# Shaping a minibinder against a phage tail collar protein

The target is a phage tail collar domain-containing protein from Bacteroidota; the sequence used here may represent just one domain.

Target sequence: MEGYISTIVGWGPVWAPRNWFSCSGQLLAISQFTAFFSLIGTLYGGDGRTSFGVPDLRGRVPMGSGAGPGLTPRTNGQAGGAEYVTLTVLEIPSHNHSASFSAGSSMVIPAINNVDGTTNTPASNVYPAVGKAGSGLGAQDTNIYASGTPNTQLGPNIPVSGSINVNYTGGNQSHLNIQPYQVILWIICYQGIFPSRN

Its binding site combines a helical stretch with neighbouring loops, and the binder is a helical miniprotein of 86 residues.

Starting binder sequence: GSPEYERLLQIFIEILREYRKDAAEGKLSKKEEAAFEEIRRDFVEDANAAEDMEEKAEAMREFIEGMMEKFGDRPEFAEIFEAYLQ

Structure prediction before any mutation:
């Protein structure tokens, strides 16, 4: 098949025809392919002293070179992209998780029924008891409790403190980052018609 | 190949390396780029037609001499052209 040197095309067979190589990233001897080297140089690899490379399109989609409006500039020979992606926390949408606090048992104020009060001094081991003024035979009842609707409180509000733990979820697994595809061979012409610029 | 062909090939490679470097750095005029394109076209035609090592060597000599004619005043090529003229 005759073509312009450096032409790249899709090819249905699994073998490259005469004067064409598959685009499989292979290195070529400059001494053997001097005309082809004069056109593509080391754009696709090689040391430029004894060897140069052809494109490697195995598992890759060709991309146009240059800088399209609003797009990243690309130059011949660049390769990029990834077959798999693992998302980081920076790559997922902002979100949260519901959490609720459940209090434990109810609280009570302990008191002692049917026992006379013996002190007017608060302490960690005394409780409200039957109110009395004085001691012995002269002791008198002192009423300090009443039924009814409460209308004030003893002392300031005491804030409830605690913590809620929210456990991690998610597995950080990678996933495929590749579109539906069908494979053909890509070939490049190394011998043929000279491609004039002008 | 022959010792002469290997010498010519080395000079050919150095010329292309220097030309591509200068082109990438924006040092070449449109006129110089057109001259190179013509020299390269003639080389590719001669190389495609070459049937033996002597014809391949002659194509390389013509390429080098064409480059000396159009780029001989450029200092970037001076050492390369001197190596050819030895």
């Amino acid at each position: 098949m005759e073509g312009y040197i450096s032409t790249i095309v899709g090819w249905g067979p699994v073998w490259a025809p005469r004067n064409w190589f598959s685009c499989s990233g292979q290195l070529l001897a400059i001494s053997q392919f001097t005309a082809f080297f004069s056109l593509i140089g080391t754009l696709y690899g090689g040391d430029g002293r004894t060897s140069f490379g052809v494109p490697d399109l195995r598992g890759r989609v060709p991309m146009g070179s240059g800088a399209g409006p609003g797009l990243t500039p690309r130059t011949n020979g660049q390769a990029g992209g990834a077959e798999y992606v693992t998302l980081t926390v920076l790559e997922i949408p902002s979100h949260n998780h519901s959490a609720s606090f459940s209090a434990g048992s109810s609280m009570v104020i302990p008191a002692i029924n049917n026992v006379d009060g013996t002190t007017n001094t608060p302490a960690s081991n005394v409780y409200p008891a039957v109110g009395k003024a004085g001691s012995g035979l002269g002791a008198q009842d002192t009423n300090i409790y009443a039924s009814g609707t409460p209308n004030t409180q003893l002392g300031p509000n005491i804030p409830v403190s605690g913590s809620i733990n929210v456990n991690y979820t998610g597995g950080n697994q990678s996933h495929l980052n590749i579109q539906p595809y069908q494979v053909i061979l890509w070939i490049i012409c190394y011998q043929g018609i000279f491609p004039s610029r002008n | 190949g022959s010792p002469e062909y290997e010498r010519l090939l080395q000079i050919f490679i150095e010329i292309l390396r220097e030309y591509r470097k200068d082109a990438a750095e924006g040092k070449l005029s449109k006129k110089e780029e057109a001259a190179f394109e013509e020299i390269r076209r003639d080389f590719v035609e001669d190389a495609n037609a070459a049937e033996d090592m002597e014809e391949k060597a002659e194509a390389m000599r013509e390429f080098i001499e064409g480059m000396m004619e159009k780029f001989g005043d450029r200092p970037e090529f001076a050492e390369i052209f001197e190596a050819y003229l030895q």

On the target, the helical stretch runs from about Ile30 to Ile40, and the loops include Arg49 and a C-terminal segment around Phe194. All structures and binding outcomes here are computer predictions, with nothing measured experimentally. Each mutant is made from, and compared with, the reference: the best design so far, initially the starting sequence.

## Helices 1 and 2 against the target's helical stretch

The first replacement is Ile13Asp, in binder helix 1, where isoleucine rests against target Ile30 and Arg49. Predicted binding is far weaker, and no reliable bound arrangement emerges. Although aspartate might in principle pair with Arg49, the likely cost is trading a hydrophobic contact for a charge beside Ile30.

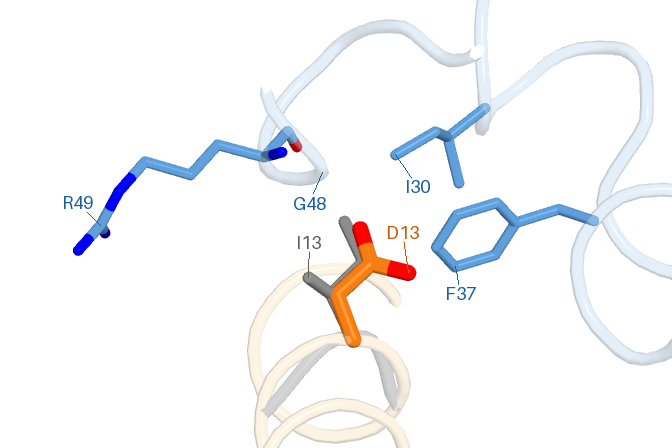
Ile13Asp, overlaid on the reference pose near target Ile30, Phe37 and Arg49, with the old side chain gray, the new one orange and target residues blue. In every panel, a dashed line is a polar contact in that particular model; a bond that most other predictions lack is treated as absent in the text.

In binder helix 2, Arg40Asp comes together with Asn48Glu. Arg40 lies against target Ser38 and Leu39 and hydrogen-bonds to the Ser38 backbone, while Asn48 hydrogen-bonds to target Gln191 and the backbone of Gly192. Predicted affinity falls sharply, leaving the binder's placement uncertain. Carboxylates cannot donate hydrogen bonds as the old side chains can, which may matter at either position.

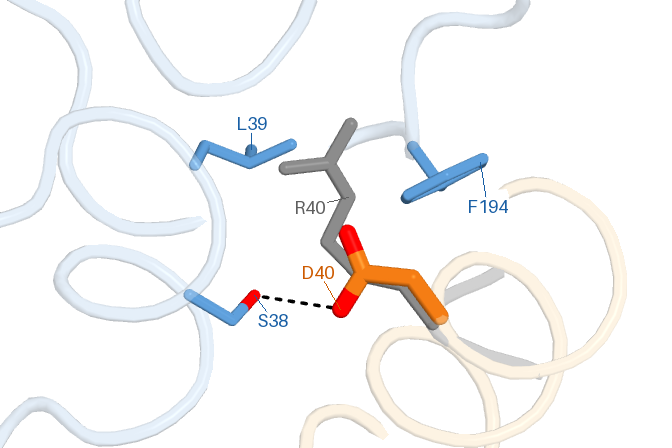
Arg40Asp beside target Ser38, Leu39 and Phe194.

Another mutant pairs Phe12His with Asn48Leu, altering the helix 1 ring that touches target Thr34 and the amide that bonds to Gln191 and Gly192. The modelled interaction gets much weaker, with no dependable pose to inspect. Histidine is more polar than phenylalanine, and leucine's side chain cannot hydrogen-bond, so either could be responsible.

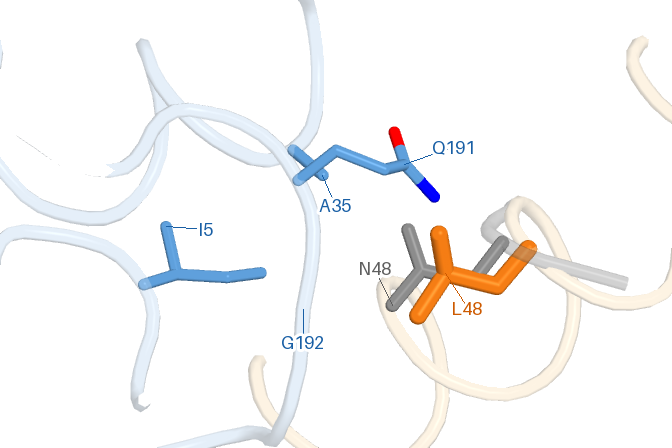
Asn48Leu, overlaid on the reference pose near target Ile5, Ala35, Gln191 and Gly192.

Ile13Ala puts a methyl group in place of the binder side chain that meets target Ile30 and Arg49. Predicted affinity drops steeply, and the complex cannot be modelled with confidence. Because alanine adds no charge, lost hydrophobic bulk is the simplest explanation covering both this mutant and Ile13Asp.

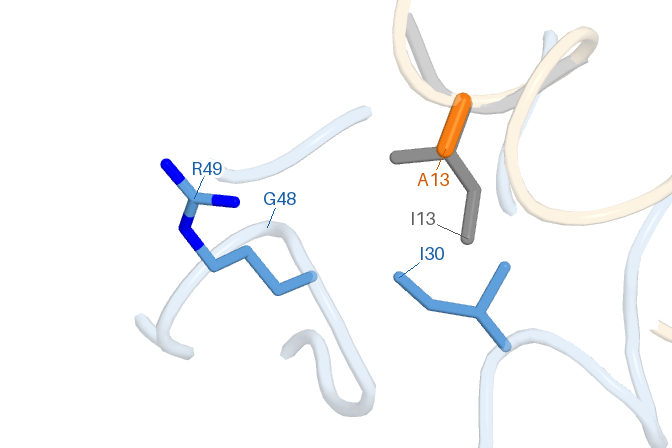
Ile13Ala, overlaid on the reference pose near target Ile30, Gly48 and Arg49.

Ile13Leu with Arg40Glu changes the binder's contacts with target Ile30 and Arg49 on one side, and Ser38 and Leu39 on the other. The result is far weaker predicted binding, without a trustworthy pose. Charge reversal at position 40 is the more drastic chemistry and a plausible cause, but whether leucine alone would suit position 13 remains open.

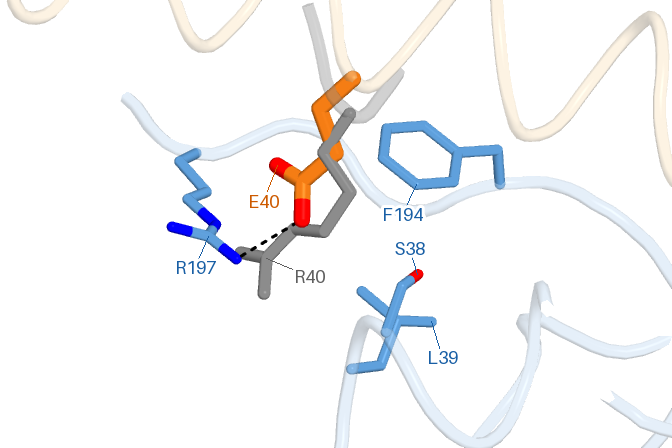
Arg40Glu with target Ser38, Leu39, Phe194 and Arg197.

Phe43Gly replaces a ring in binder helix 2 that sits against target Thr34. The modelled interaction gets weaker, and the new contacts cannot be assigned reliably. Glycine offers no side chain for packing and tends to loosen helices; both effects may contribute.

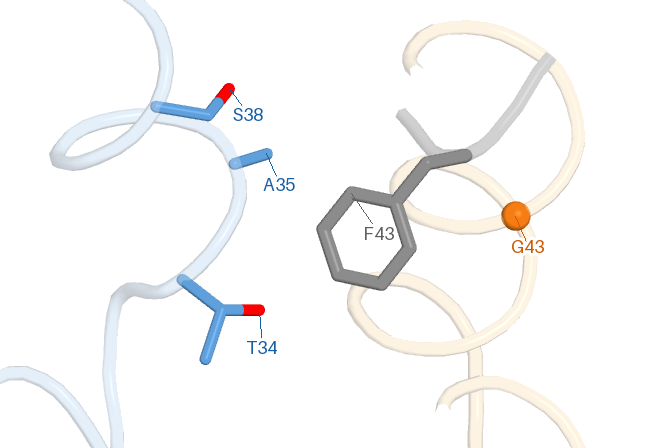
Phe43Gly near target Thr34, Ala35 and Ser38.

## The rim and the target's C-terminal loop

Glu37Arg reverses the charge of a binder helix 2 residue that touches target Arg197 and forms a salt bridge with it. Predicted affinity rises, and this mutant becomes the reference. Arg37 now sits near the likewise positive Arg197; elsewhere, binder Val44 gains contact with target Ile5, and binder Tyr5 loses its hydrogen bond to the target Ser31 backbone. The local charges do not explain the gain, though a small shift in how the binder sits might.

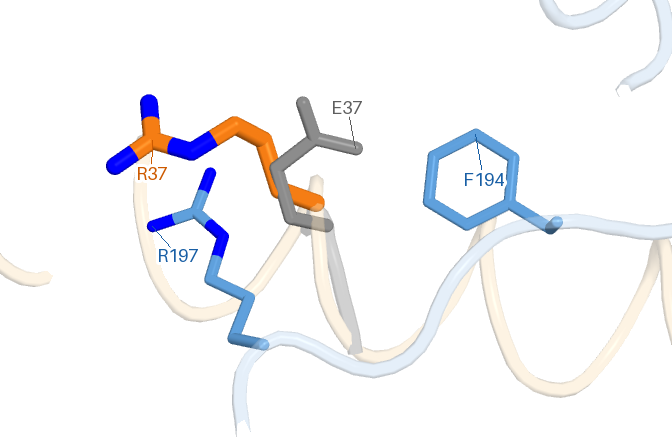
Glu37Arg beside target Phe194 and Arg197.

Tyr5Phe and Met53Lys are tried together. Binder Tyr5 only grazes target Ser31 and Thr34, and Met53, in helix 3, has no consistent target partner. Predicted binding is essentially unchanged, so neither is kept. Phe5 brushes Ser31 and Lys53 finds no lasting contact, suggesting that both positions are peripheral.

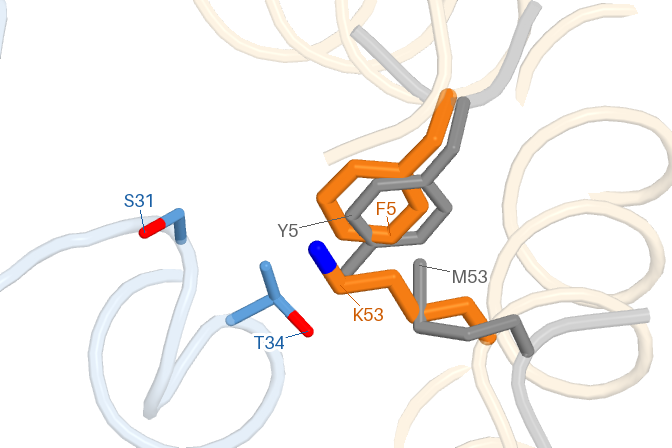
The Tyr5Phe and Met53Lys mutant, with target Ser31 and Thr34.

Arg20Leu with Val44Trp involves both binder helices 1 and 2. Arg20 hydrogen-bonds to the backbone of target Phe37 and Ser38, while Val44 nestles among target Ile5, Ala35, Leu39 and Phe194. The modelled interaction becomes far weaker, and no convincing bound structure results. Leucine cannot reproduce arginine's hydrogen bonds, and tryptophan may be too large for valine's niche, but the two effects cannot be separated.

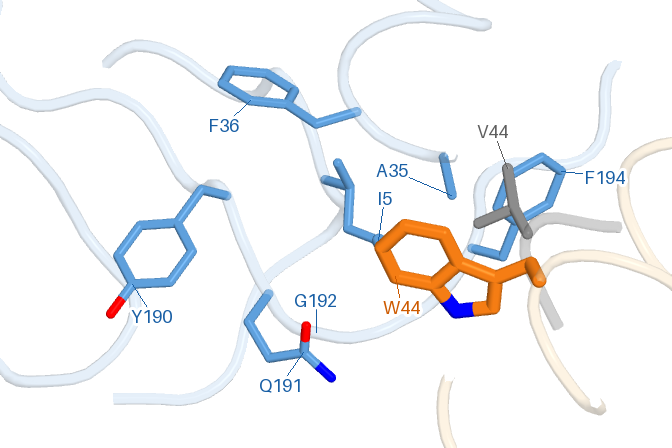
Val44Trp among target Ile5, Ala35, Gln191 and Phe194.

Glu18Gln accompanies Asn48Gln. Glu18, in binder helix 1, makes no regular contact with the target, and Asn48 in this reference hydrogen-bonds to the target Gly192 backbone. Predicted binding is stronger, and both replacements join Arg37 in the new reference. Gln48 keeps the backbone bond and also lies against target Ala35 and Gln191, while Gln18 remains unengaged. An extra methylene probably lets the amide at position 48 add packing, although no mutant isolates that replacement.

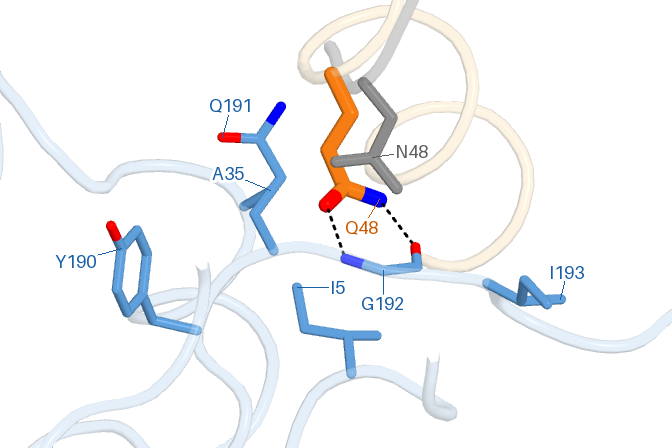
Asn48Gln near target Ile5, Ala35, Gln191 and Gly192.

## Around target Ser38, Thr34 and Ser31

Arg40Ala changes only the binder arginine that lies along target Ser38 and Leu39 and bonds to the Ser38 backbone. There is a large fall in predicted affinity. Ala40 touches target Phe194 instead, and binder Val44 loses target Leu39, although binder Tyr5 regains its bond to Ser31. Since a neutral replacement is so costly, the earlier acidic mutants may also have suffered from losing arginine's reach and hydrogen bonding.

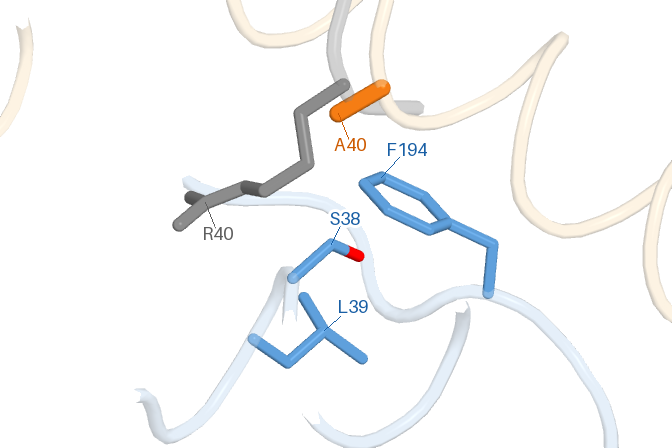
Arg40Ala with target Ser38, Leu39 and Phe194.

Ile15Thr in helix 1 and Lys56Glu in helix 3 replace binder residues that lack persistent target contacts. Predicted binding is weaker. Glu56 forms a hydrogen bond to target Thr34, but binder Met60 loses its contact with that same residue. This may be a poor exchange, or threonine may disturb the binder's own packing; a new hydrogen bond does not guarantee a net gain.

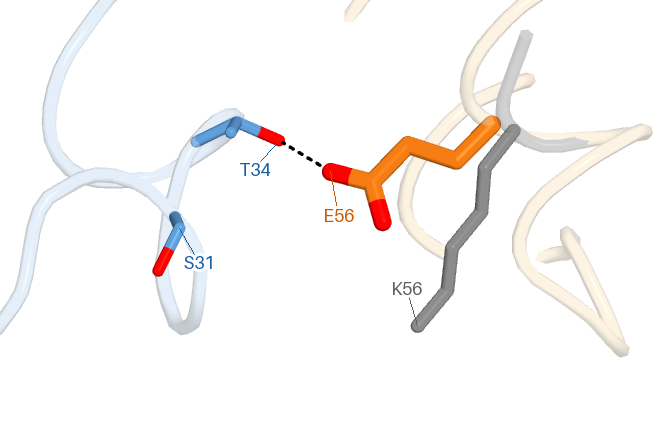
Lys56Glu near target Ser31 and Thr34.

Leu16Thr is combined with Arg41Lys. Binder Leu16 leans on target Phe37 and Ser38, and binder Arg41 on target Phe194 and Ser196. The modelled interaction weakens greatly. Thr16 scarcely reaches Phe37, and Lys41 retains only Phe194. Binder Phe43 parts from Ser38, and Val44 from Ile5 and Leu39, while binder Tyr5 bonds to Ser31 and Arg37 touches Arg197. Either shorter side chain could be loosening the central packing, which the rim contacts apparently cannot offset.

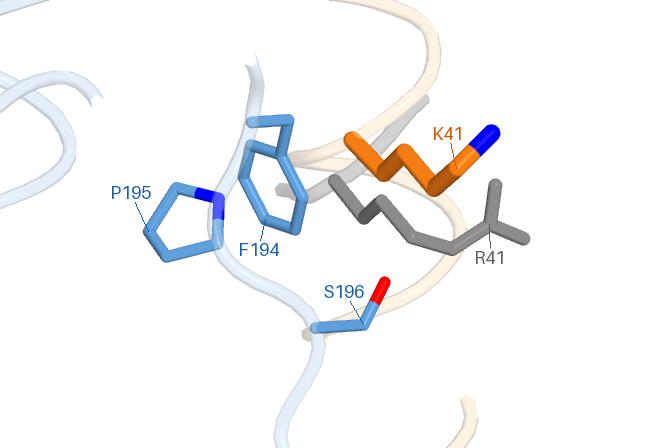
Arg41Lys beside target Phe194, Pro195 and Ser196.

Val44Ala with Met60Val alters the binder valine among target Ile5, Ala35, Leu39 and Phe194, along with the helix 3 methionine on target Thr34. Predicted affinity falls a long way. Ala44 reaches only Phe194, Val60 has no stable target contact, and binder Phe43 loses Ser38. Binder Tyr5 now touches and bonds to Ser31, and Phe12 meets target Phe37. Lost hydrophobic packing probably outweighs these gains, though each replacement's share is unknown.

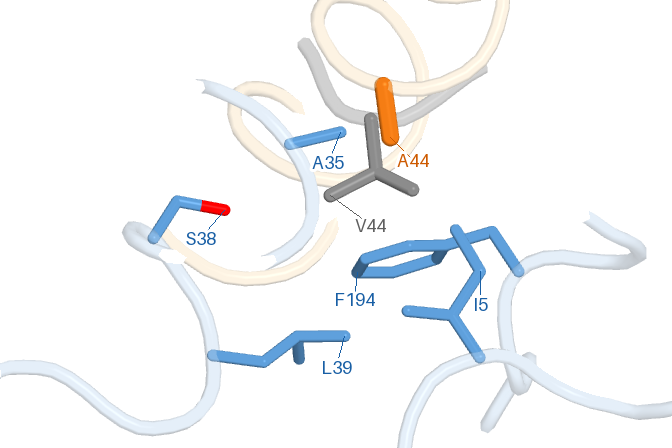
Val44Ala among target Ile5, Ala35, Leu39 and Phe194.

Tyr5Phe on its own removes the hydroxyl from the binder ring that skims target Ser31 and Thr34. Predicted affinity holds about level, and the reference stays. Phe5 lightly touches Ser31, and binder Phe12 picks up target Phe37. As in the earlier pairing with Met53Lys, the hydroxyl appears dispensable.

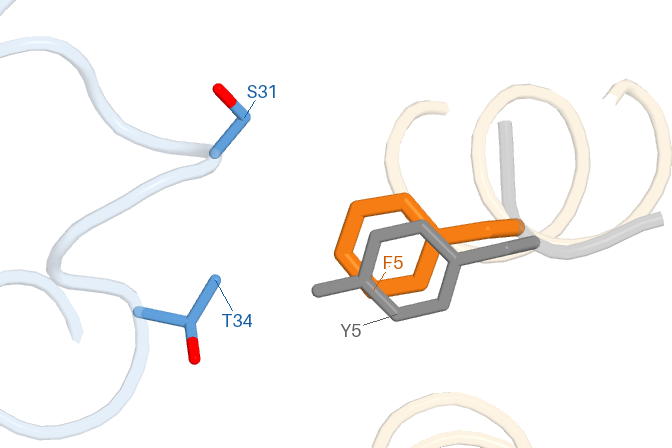
Tyr5Phe beside target Ser31 and Thr34.

## The interface as a whole

The best design carries Glu18Gln, Glu37Arg and Asn48Gln. Its interface is confidently modelled, and its predicted binding is much stronger than that of the starting design.

Final binder sequence: GSPEYERLLQIFIEILRQYRKDAAEGKLSKKEEAAFREIRRDFVEDAQAAEDMEEKAEAMREFIEGMMEKFGDRPEFAEIFEAYLQ

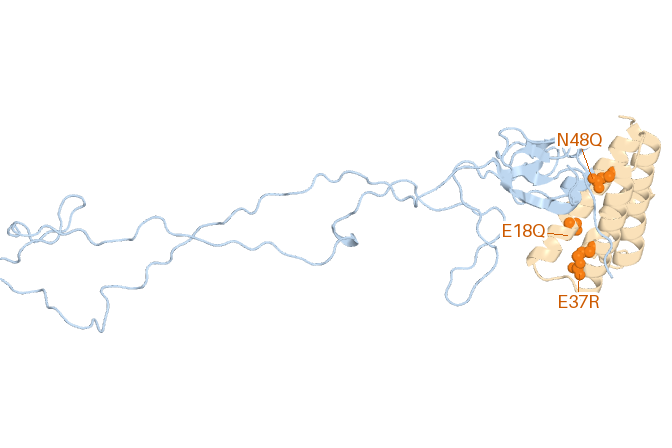
The final complex, with the target pale blue, the binder pale orange and side chains that differ from the start shown as orange spheres.

The predictions favor a binder that covers the target's helical stretch with well-fitted hydrophobic side chains and hydrogen-bonds to exposed backbone. Single replacements give the clearest support for Ile13 against target Ile30 and Arg49, Phe43 against target Thr34 and Ser38, and Arg40 at the target Ser38 backbone. They also favor arginine over glutamate at binder position 37, for reasons the contacts leave unclear.

Paired replacements point, less certainly, to a medium-sized hydrophobic residue at binder position 44 and a glutamine at 48 that reaches target Gly192. They also argue for keeping the binder's nonpolar Phe12, Leu16 and Met60, and its long arginines at 20 and 41. Position 5 accepts either tyrosine or phenylalanine. The predictions disfavor shrinking the central side chains, placing acids at 13 or 40, and, probably, crowding position 44 or trading central packing for hydrogen bonds at the rim.